Engineer: The target is a bacterial Nudix hydrolase domain-containing protein, with this sequence: MVAWRYRAAGRAMRLYARIVRPRTFGVRALVLDPAGRVALVRHHYIDGWYLPGGGVDRGESADAAIRRELIEEVGLRAVTIAGLLGVYHNRGEAKDDHVVVYRCVVDDPAALRAADRREIAEAGWFALDALPDGTSPATRRRIDEHRAGAYGIGRW

The starting design is an 86-residue minibinder: SELFREIRRTARRALRTERDKEGRRFFRMILDQEEEENLEEMILYFDEENLKLMFRRFQYDRPMRRLAVLLLEFKERVEEKRRRAQ

Predicted complex (target, then binder):
């Protein structure tokens, strides 16, 4: 009987999920269309709306990573990086992540879709003053900073 | 199944760069399950809320983010299969 090994695996997963403190570097994009709407995503299994983005691969620059993530997550190929919104530190849930947020624009908003069907449940364009219910607090803060013309230099 | 193969592939990716002892142990335990049926039994001991926590806490770790989603999908499939058998 190997049941105790499976219980041990469950304990190992639980410890890893709750105790290990990943230090990672990530990128996200505040992508605007010509109407000034922002692109947000919902993930499977996780509540809320978020800016699209992800991790940076080994040997990959942050700007290359955000272009790749926009293609992979939401299918946006022709994105212009218009600037840097900010760099943030996320310590929530015992994380130690650093996040770069790019301000981006697209000419063709119709391309937006849930391109990674396994991870992304929904993608959409939202007016900045009519964000969907469940927009994450961090996402709202980034959008507020953009609307105020401010730069991000602190906490996520 | 394709999902099982993708889980193994992704766990191998994660193991190559993982330095934490508990993380390496976790990935090795997954990879020790050479038959899909063995992983089907093991996944029942993986709590759904902790798998979601892995996704949130490792969101910028590309292999881990993917593995968490794959394991969640696998767990759902196994639980549905068991409900139909009951």
């Amino acid at each position: 009987m190997v049941a105790w090994r499976y219980r041990a695996a469950g304990r190992a997963m639980r410890l890893y999920a709750r105790i290990v403190r990943p230090r990672t570097f990530g990128v996200r994009a505040l992508v605007l269309d010509p109407a000034g709407r922002v692109a947000l995503v919902r993930h499977h299994y996780i509540d809320g709306w978020y800016l699209p983005g992800g991790g940076v691969d080994r040997g990959e620059s942050a700007d290359a990573a955000i272009r790749r993530e926009l293609i992979e997550e939401v299918g946006l190929r022709a994105v212009t990086i218009a600037g840097l919104l900010g760099v943030y530190h996320n310590r929530g849930e015992a994380k130690d992540d650093h996040v770069v947020v790019y301000r981006c624009v697209v000419d063709d908003p119709a391309a937006l879709r849930a391109a990674d069907r396994r991870e992304i449940a929904e993608a959409g364009w939202f007016a900045l003053d009519a964000l969907p219910d469940g927009t994450s607090p961090a996402t709202r803060r980034r959008i507020d900073e953009h609307r105020a013309g401010a730069y991000g230099i602190g906490r996520w | 199944s394709e999902l099982f193969r993708e889980i193994r592939r992704t766990a191998r990716r994660a193991l190559r760069t993982e330095r934490d002892k508990e993380g390496r142990r976790f990935f090795r335990m997954i990879l020790d399950q050479e038959e899909e049926e063995n992983l089907e039994e093991m996944i029942l001991y993986f709590d759904e809320e902790n798998l979601k926590l892995m996704f949130r806490r490792f969101q910028y770790d590309r292999p881990m983010r993917r593995l968490a989603v794959l394991l969640l999908e696998f767990k759902e499939r196994v639980e549905e299969k068991r409900r139909r058998a009951q």

How does it sit on the target?

Analyst: All structures and binding outcomes here are computed, with nothing measured. The binder covers two areas. Its Phe26, Phe27, Met29, Met42 and Phe46 lie along a target helix bearing Tyr6, Ala9, Met13 and Tyr16. In a more polar area, binder Tyr60 reaches from a loop to the target's strands, while binder Arg62, Arg65 and Arg66 on helix 5 pair with acidic side chains.

Engineer: The first trial is Glu22Ile, in binder helix 2. How does it fare?

Analyst: It ranks far lower. Glu22 only grazes the target helix, whereas isoleucine lies against target Met13, Tyr16 and Ala17. However, the pose shifts, and binder Glu6 loses its salt bridge to target Arg118, and binder Glu18 its hydrogen bond to target Tyr16. The rearrangement may cost more than the new packing returns.

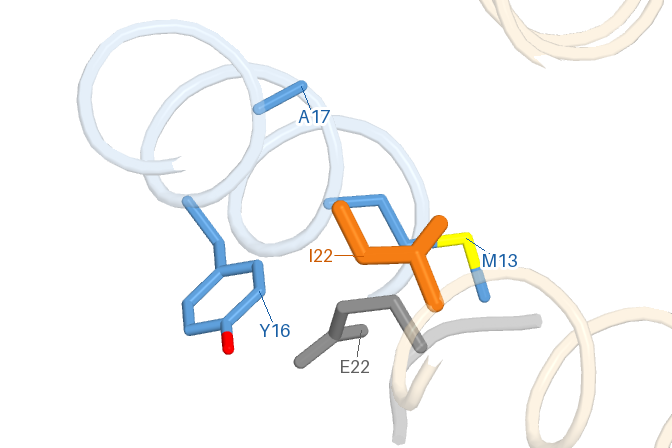
Glu22Ile with the old binder laid onto the new pose, showing the old side chain in gray, the new in orange, and target Met13, Tyr16 and Ala17 in blue. Throughout, dashed lines are the polar contacts of just the one model drawn; the text counts only contacts that most of the models share.

Engineer: What about Asn38Arg in helix 3 together with Leu51Ile in helix 4?

Analyst: Predicted binding is essentially unchanged. Position 38 goes from brushing target Tyr6 to making a backbone hydrogen bond with it, and isoleucine covers target Met13 as leucine does. Neither mutation is kept.

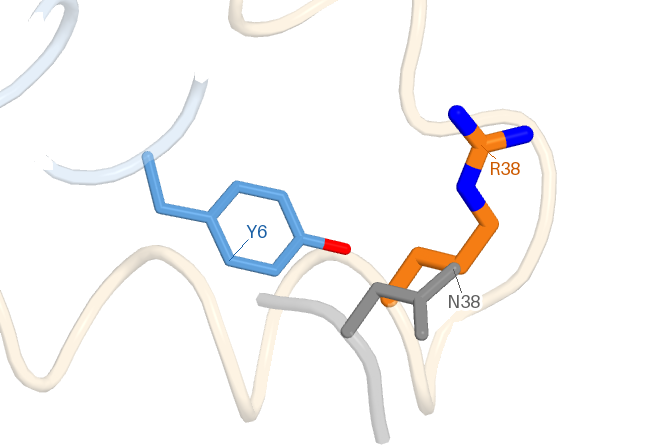
Asn38Arg beside target Tyr6.

Engineer: And Leu53Ile, also in helix 4?

Analyst: It ranks about level. Isoleucine keeps leucine's contact with target Arg18 and adds Ala17, so either hydrophobic shape seems acceptable. Leucine stays.

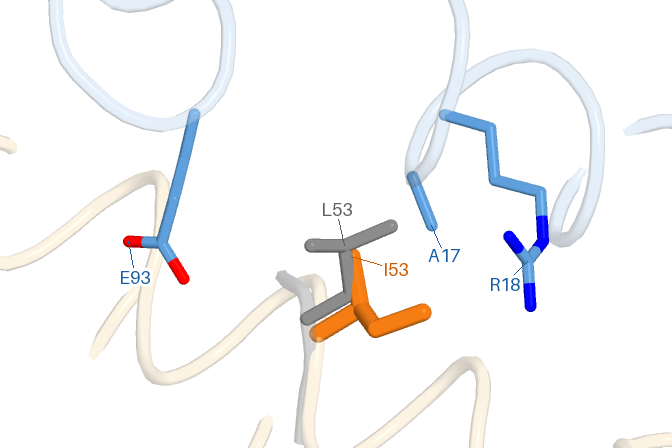
Leu53Ile with target Ala17, Arg18 and Glu93.

Engineer: What does Tyr60Arg do in the loop before helix 5?

Analyst: Predicted affinity falls sharply. Tyrosine nestles against target Phe25, Gly26 and Val99 and hydrogen-bonds to Arg28. Arginine gains a salt bridge to target Asp97, but brings positive charge close to Arg28 and Lys95. Repulsion and the lost aromatic packing probably outweigh that bridge.

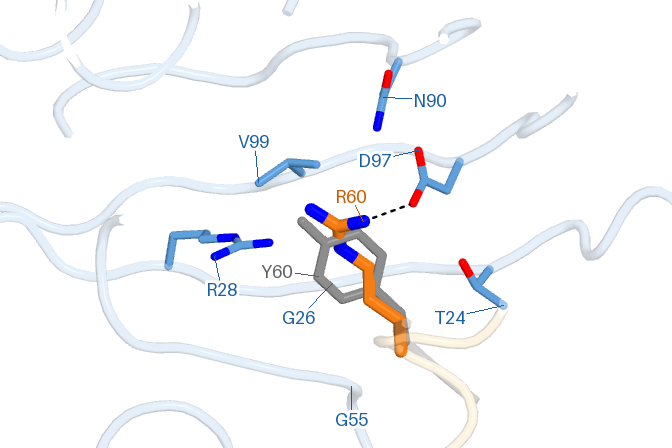
Tyr60Arg among target Gly26, Arg28, Asp97 and Val99.

Engineer: How does Arg25Met in helix 2 compare?

Analyst: It is far inferior by the score. Arginine only skims target Ala8 and Ala12, and methionine skims Ala12, so local contacts do not explain the drop. Farther away, binder Gln59 and Tyr60 lose contacts with target Arg28, though the connection is unclear.

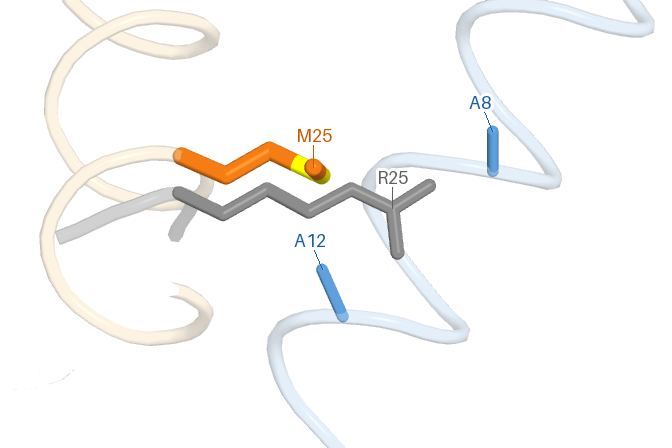
Arg25Met near target Ala8 and Ala12.

Engineer: Next is Tyr45Leu, in the binder's helix 3.

Analyst: The ranking hardly moves. Tyrosine touches target Tyr6 and Arg7, while leucine holds only Tyr6, suggesting that the ring's extra reach matters little. The starting design is still the working design.

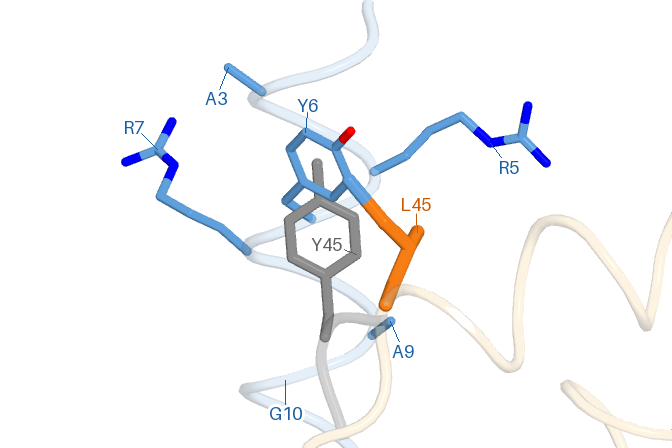
Tyr45Leu with target Ala3, Tyr6 and Arg7.

Engineer: What happens with Glu22Trp?

Analyst: Predicted affinity stays about the same. The large ring turns glutamate's glancing contact with target Leu15 into packing, with no evident benefit, and is not kept.

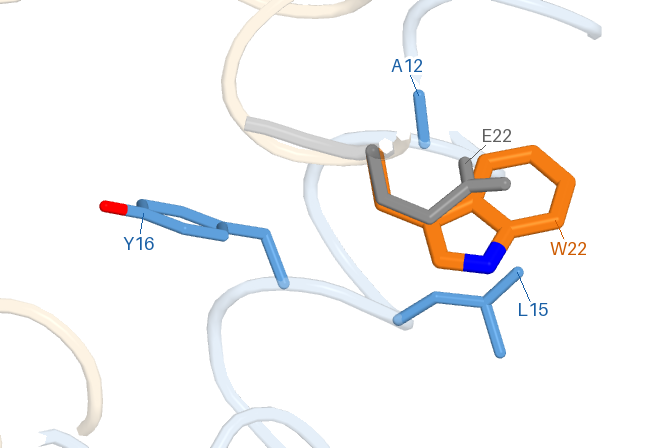
Glu22Trp beside target Ala12, Leu15 and Tyr16.

Engineer: And Phe58Leu in the loop after helix 4, paired with Leu72Val in helix 5?

Analyst: The pair ranks alongside the working design, which stays as it is. Phe58 spans target Tyr16, Val20 and Pro22, whereas leucine reaches only Pro22. At binder position 72, valine still meets target Tyr45. Smaller hydrophobic side chains appear tolerable here, at least together.

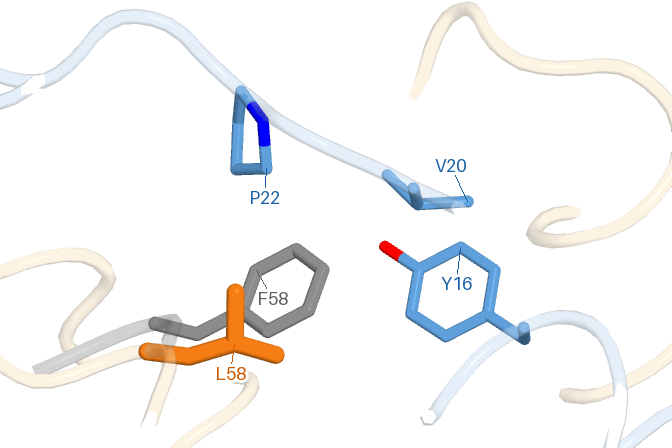
Phe58Leu with target Tyr16, Val20 and Pro22.

Engineer: What about Phe55Tyr in helix 4 with Asp61Asn in the following loop?

Analyst: This variant is a better predicted binder and becomes the working design. Tyrosine preserves phenylalanine's packing against target His43 and Ile46, and adds hydrogen bonds to His43 and Glu119. Position 61 scarcely reaches target Thr24 in either form. A hydroxyl finding polar partners is a plausible explanation, but Asp61Asn also removes a negative charge, and the trial cannot separate the two.

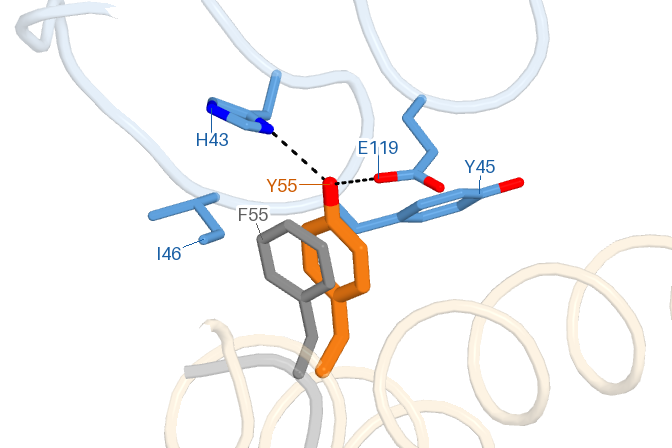
Phe55Tyr among target His43, Ile46 and Glu119.

Engineer: How does the binder's Tyr45Leu fare on this new background?

Analyst: Predicted binding is again about unchanged. Leucine retains target Tyr6 and gives up Arg7, as before, and the working design keeps its tyrosine.

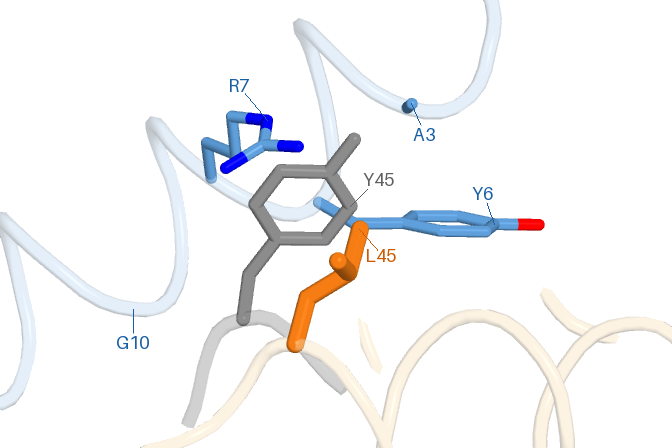
Tyr45Leu near target Tyr6, Arg7 and Gly10.

Engineer: And Glu22Trp on the same background?

Analyst: It is comparable by the score and is not carried forward. Tryptophan now rests against target Ala12, Leu15 and Tyr16, where glutamate makes little contact. Touching more of the target need not raise a design's rank.

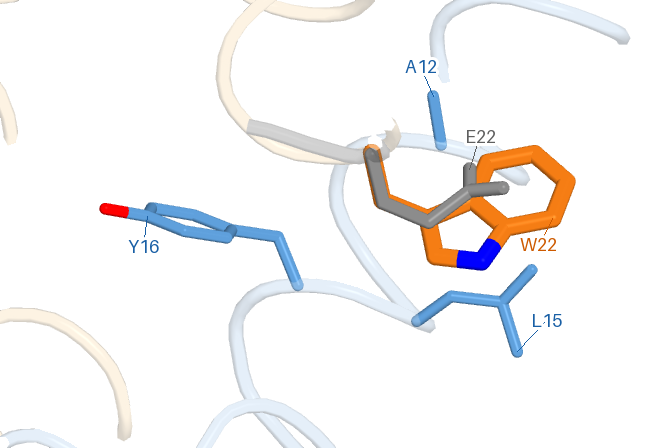
Glu22Trp with target Ala12, Leu15 and Tyr16.

Engineer: What does Arg62Thr do in helix 5?

Analyst: Predicted binding is greatly reduced. Arginine forms salt bridges with target Asp57, Glu69 and Glu72, despite lying near Arg68. Threonine makes no lasting contact with the target, presumably because a short, neutral side chain can neither reach nor complement that acidic cluster.

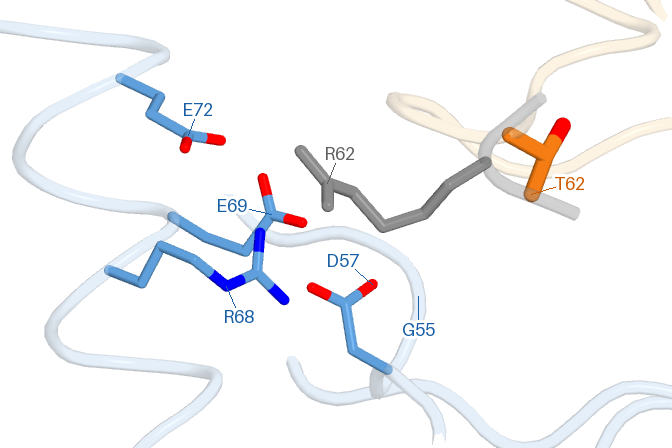
Arg62Thr with target Asp57, Arg68, Glu69 and Glu72.

Engineer: How about Arg56Val in helix 4 plus Arg66Tyr in helix 5?

Analyst: That is a much poorer predicted binder. In the working design, Arg56 pairs with target Glu93, and Arg66 with target Asp116 and Glu119. The variant cannot be placed reliably, so its contacts are unknown. Losing those charge pairs is a likely cause, though neither mutation can be blamed individually.

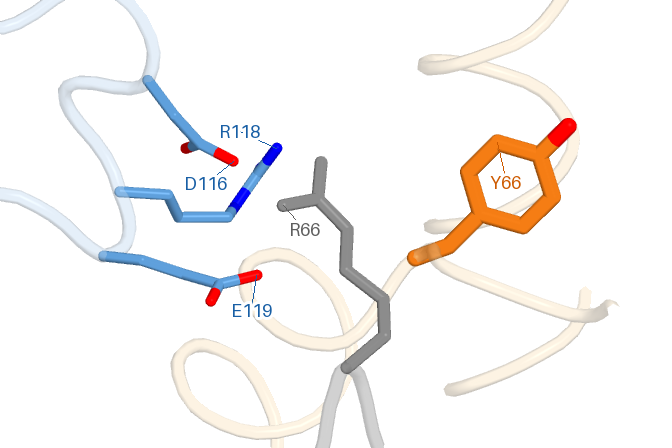
Arg66Tyr with the variant laid onto the earlier design's pose, beside target Asp116, Arg118 and Glu119.

Engineer: What does Glu22Ile give in the present working design?

Analyst: Predicted affinity rises, and the mutation is carried forward. In place of glutamate's faint contacts, isoleucine settles against target Leu15, Tyr16 and Val20, a hydrophobic patch that suits a branched nonpolar side chain. The same mutation shifts the pose and ranks far lower in the starting design. Perhaps binder Tyr55 and Asn61 now help hold the pose, letting the added packing count.

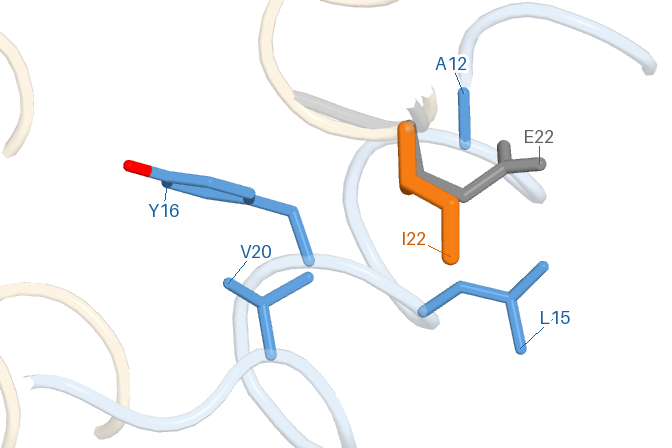
Glu22Ile beside target Leu15, Tyr16 and Val20.

Engineer: With Ile22 in place, how does Arg62Thr fare?

Analyst: It again ranks far lower. The salt bridges to target Asp57, Glu69 and Glu72 vanish, and threonine finds no stable partner. Packing at position 22 apparently cannot make up for them, so Arg62 stays.

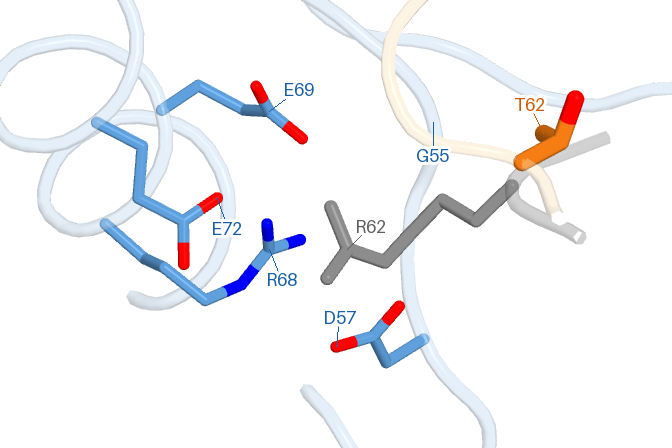
Arg62Thr near target Gly55, Asp57, Glu69 and Glu72.

Engineer: And Met64Val, in helix 5?

Analyst: It is superior by the score and joins the working design. Both side chains touch target Tyr16. Elsewhere, binder Phe26 gains contact with target Ala12, and binder Met54 with target Ala17, while binder Asn50 loses a hydrogen bond to target Arg18. The compact valine may let its neighbours settle differently, but the contacts offer no clear explanation.

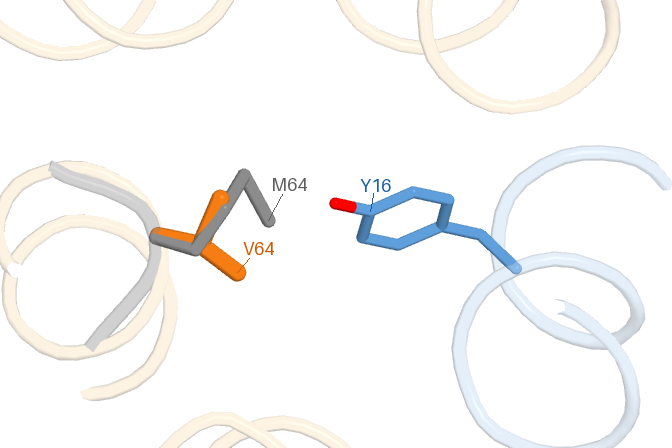
Met64Val beside target Tyr16.

Engineer: Which design ranks highest overall?

Analyst: The one carrying Glu22Ile, Phe55Tyr, Asp61Asn and Met64Val. It ranks far above the start, and its interface is predicted with confidence. Its sequence is: SELFREIRRTARRALRTERDKIGRRFFRMILDQEEEENLEEMILYFDEENLKLMYRRFQYNRPVRRLAVLLLEFKERVEEKRRRAQ

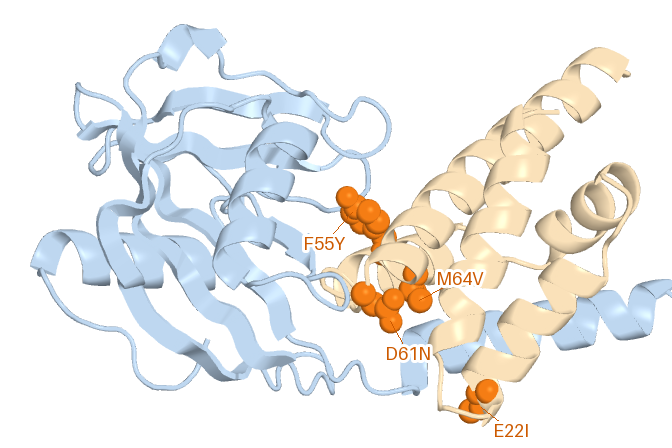
The final complex, with the target pale blue, the binder pale orange and the side chains that differ from the start as orange spheres.

Engineer: So what does this target want from a binder?

Analyst: In the polar area, the predictions favor tyrosine at binder position 60, against the target's strands and Arg28, and a long, positive side chain at 62, facing target Asp57, Glu69 and Glu72. They also favor keeping binder Arg56 and Arg66, and combining a hydrogen-bonding Tyr55 with Asn61, though each pair is judged only as a unit.

Along the target helix, they favor compact hydrophobic side chains around Tyr16: valine at binder position 64, and isoleucine at 22 once Tyr55 and Asn61 are present. Binder positions 45 and 53 tolerate the hydrophobic replacements tried, and tryptophan's bulk at 22 brings no predicted gain.

The predictions argue against removing the arginines that face acidic patches, putting positive charge at binder position 60, or exchanging binder Arg25 for methionine, however peripheral it looks.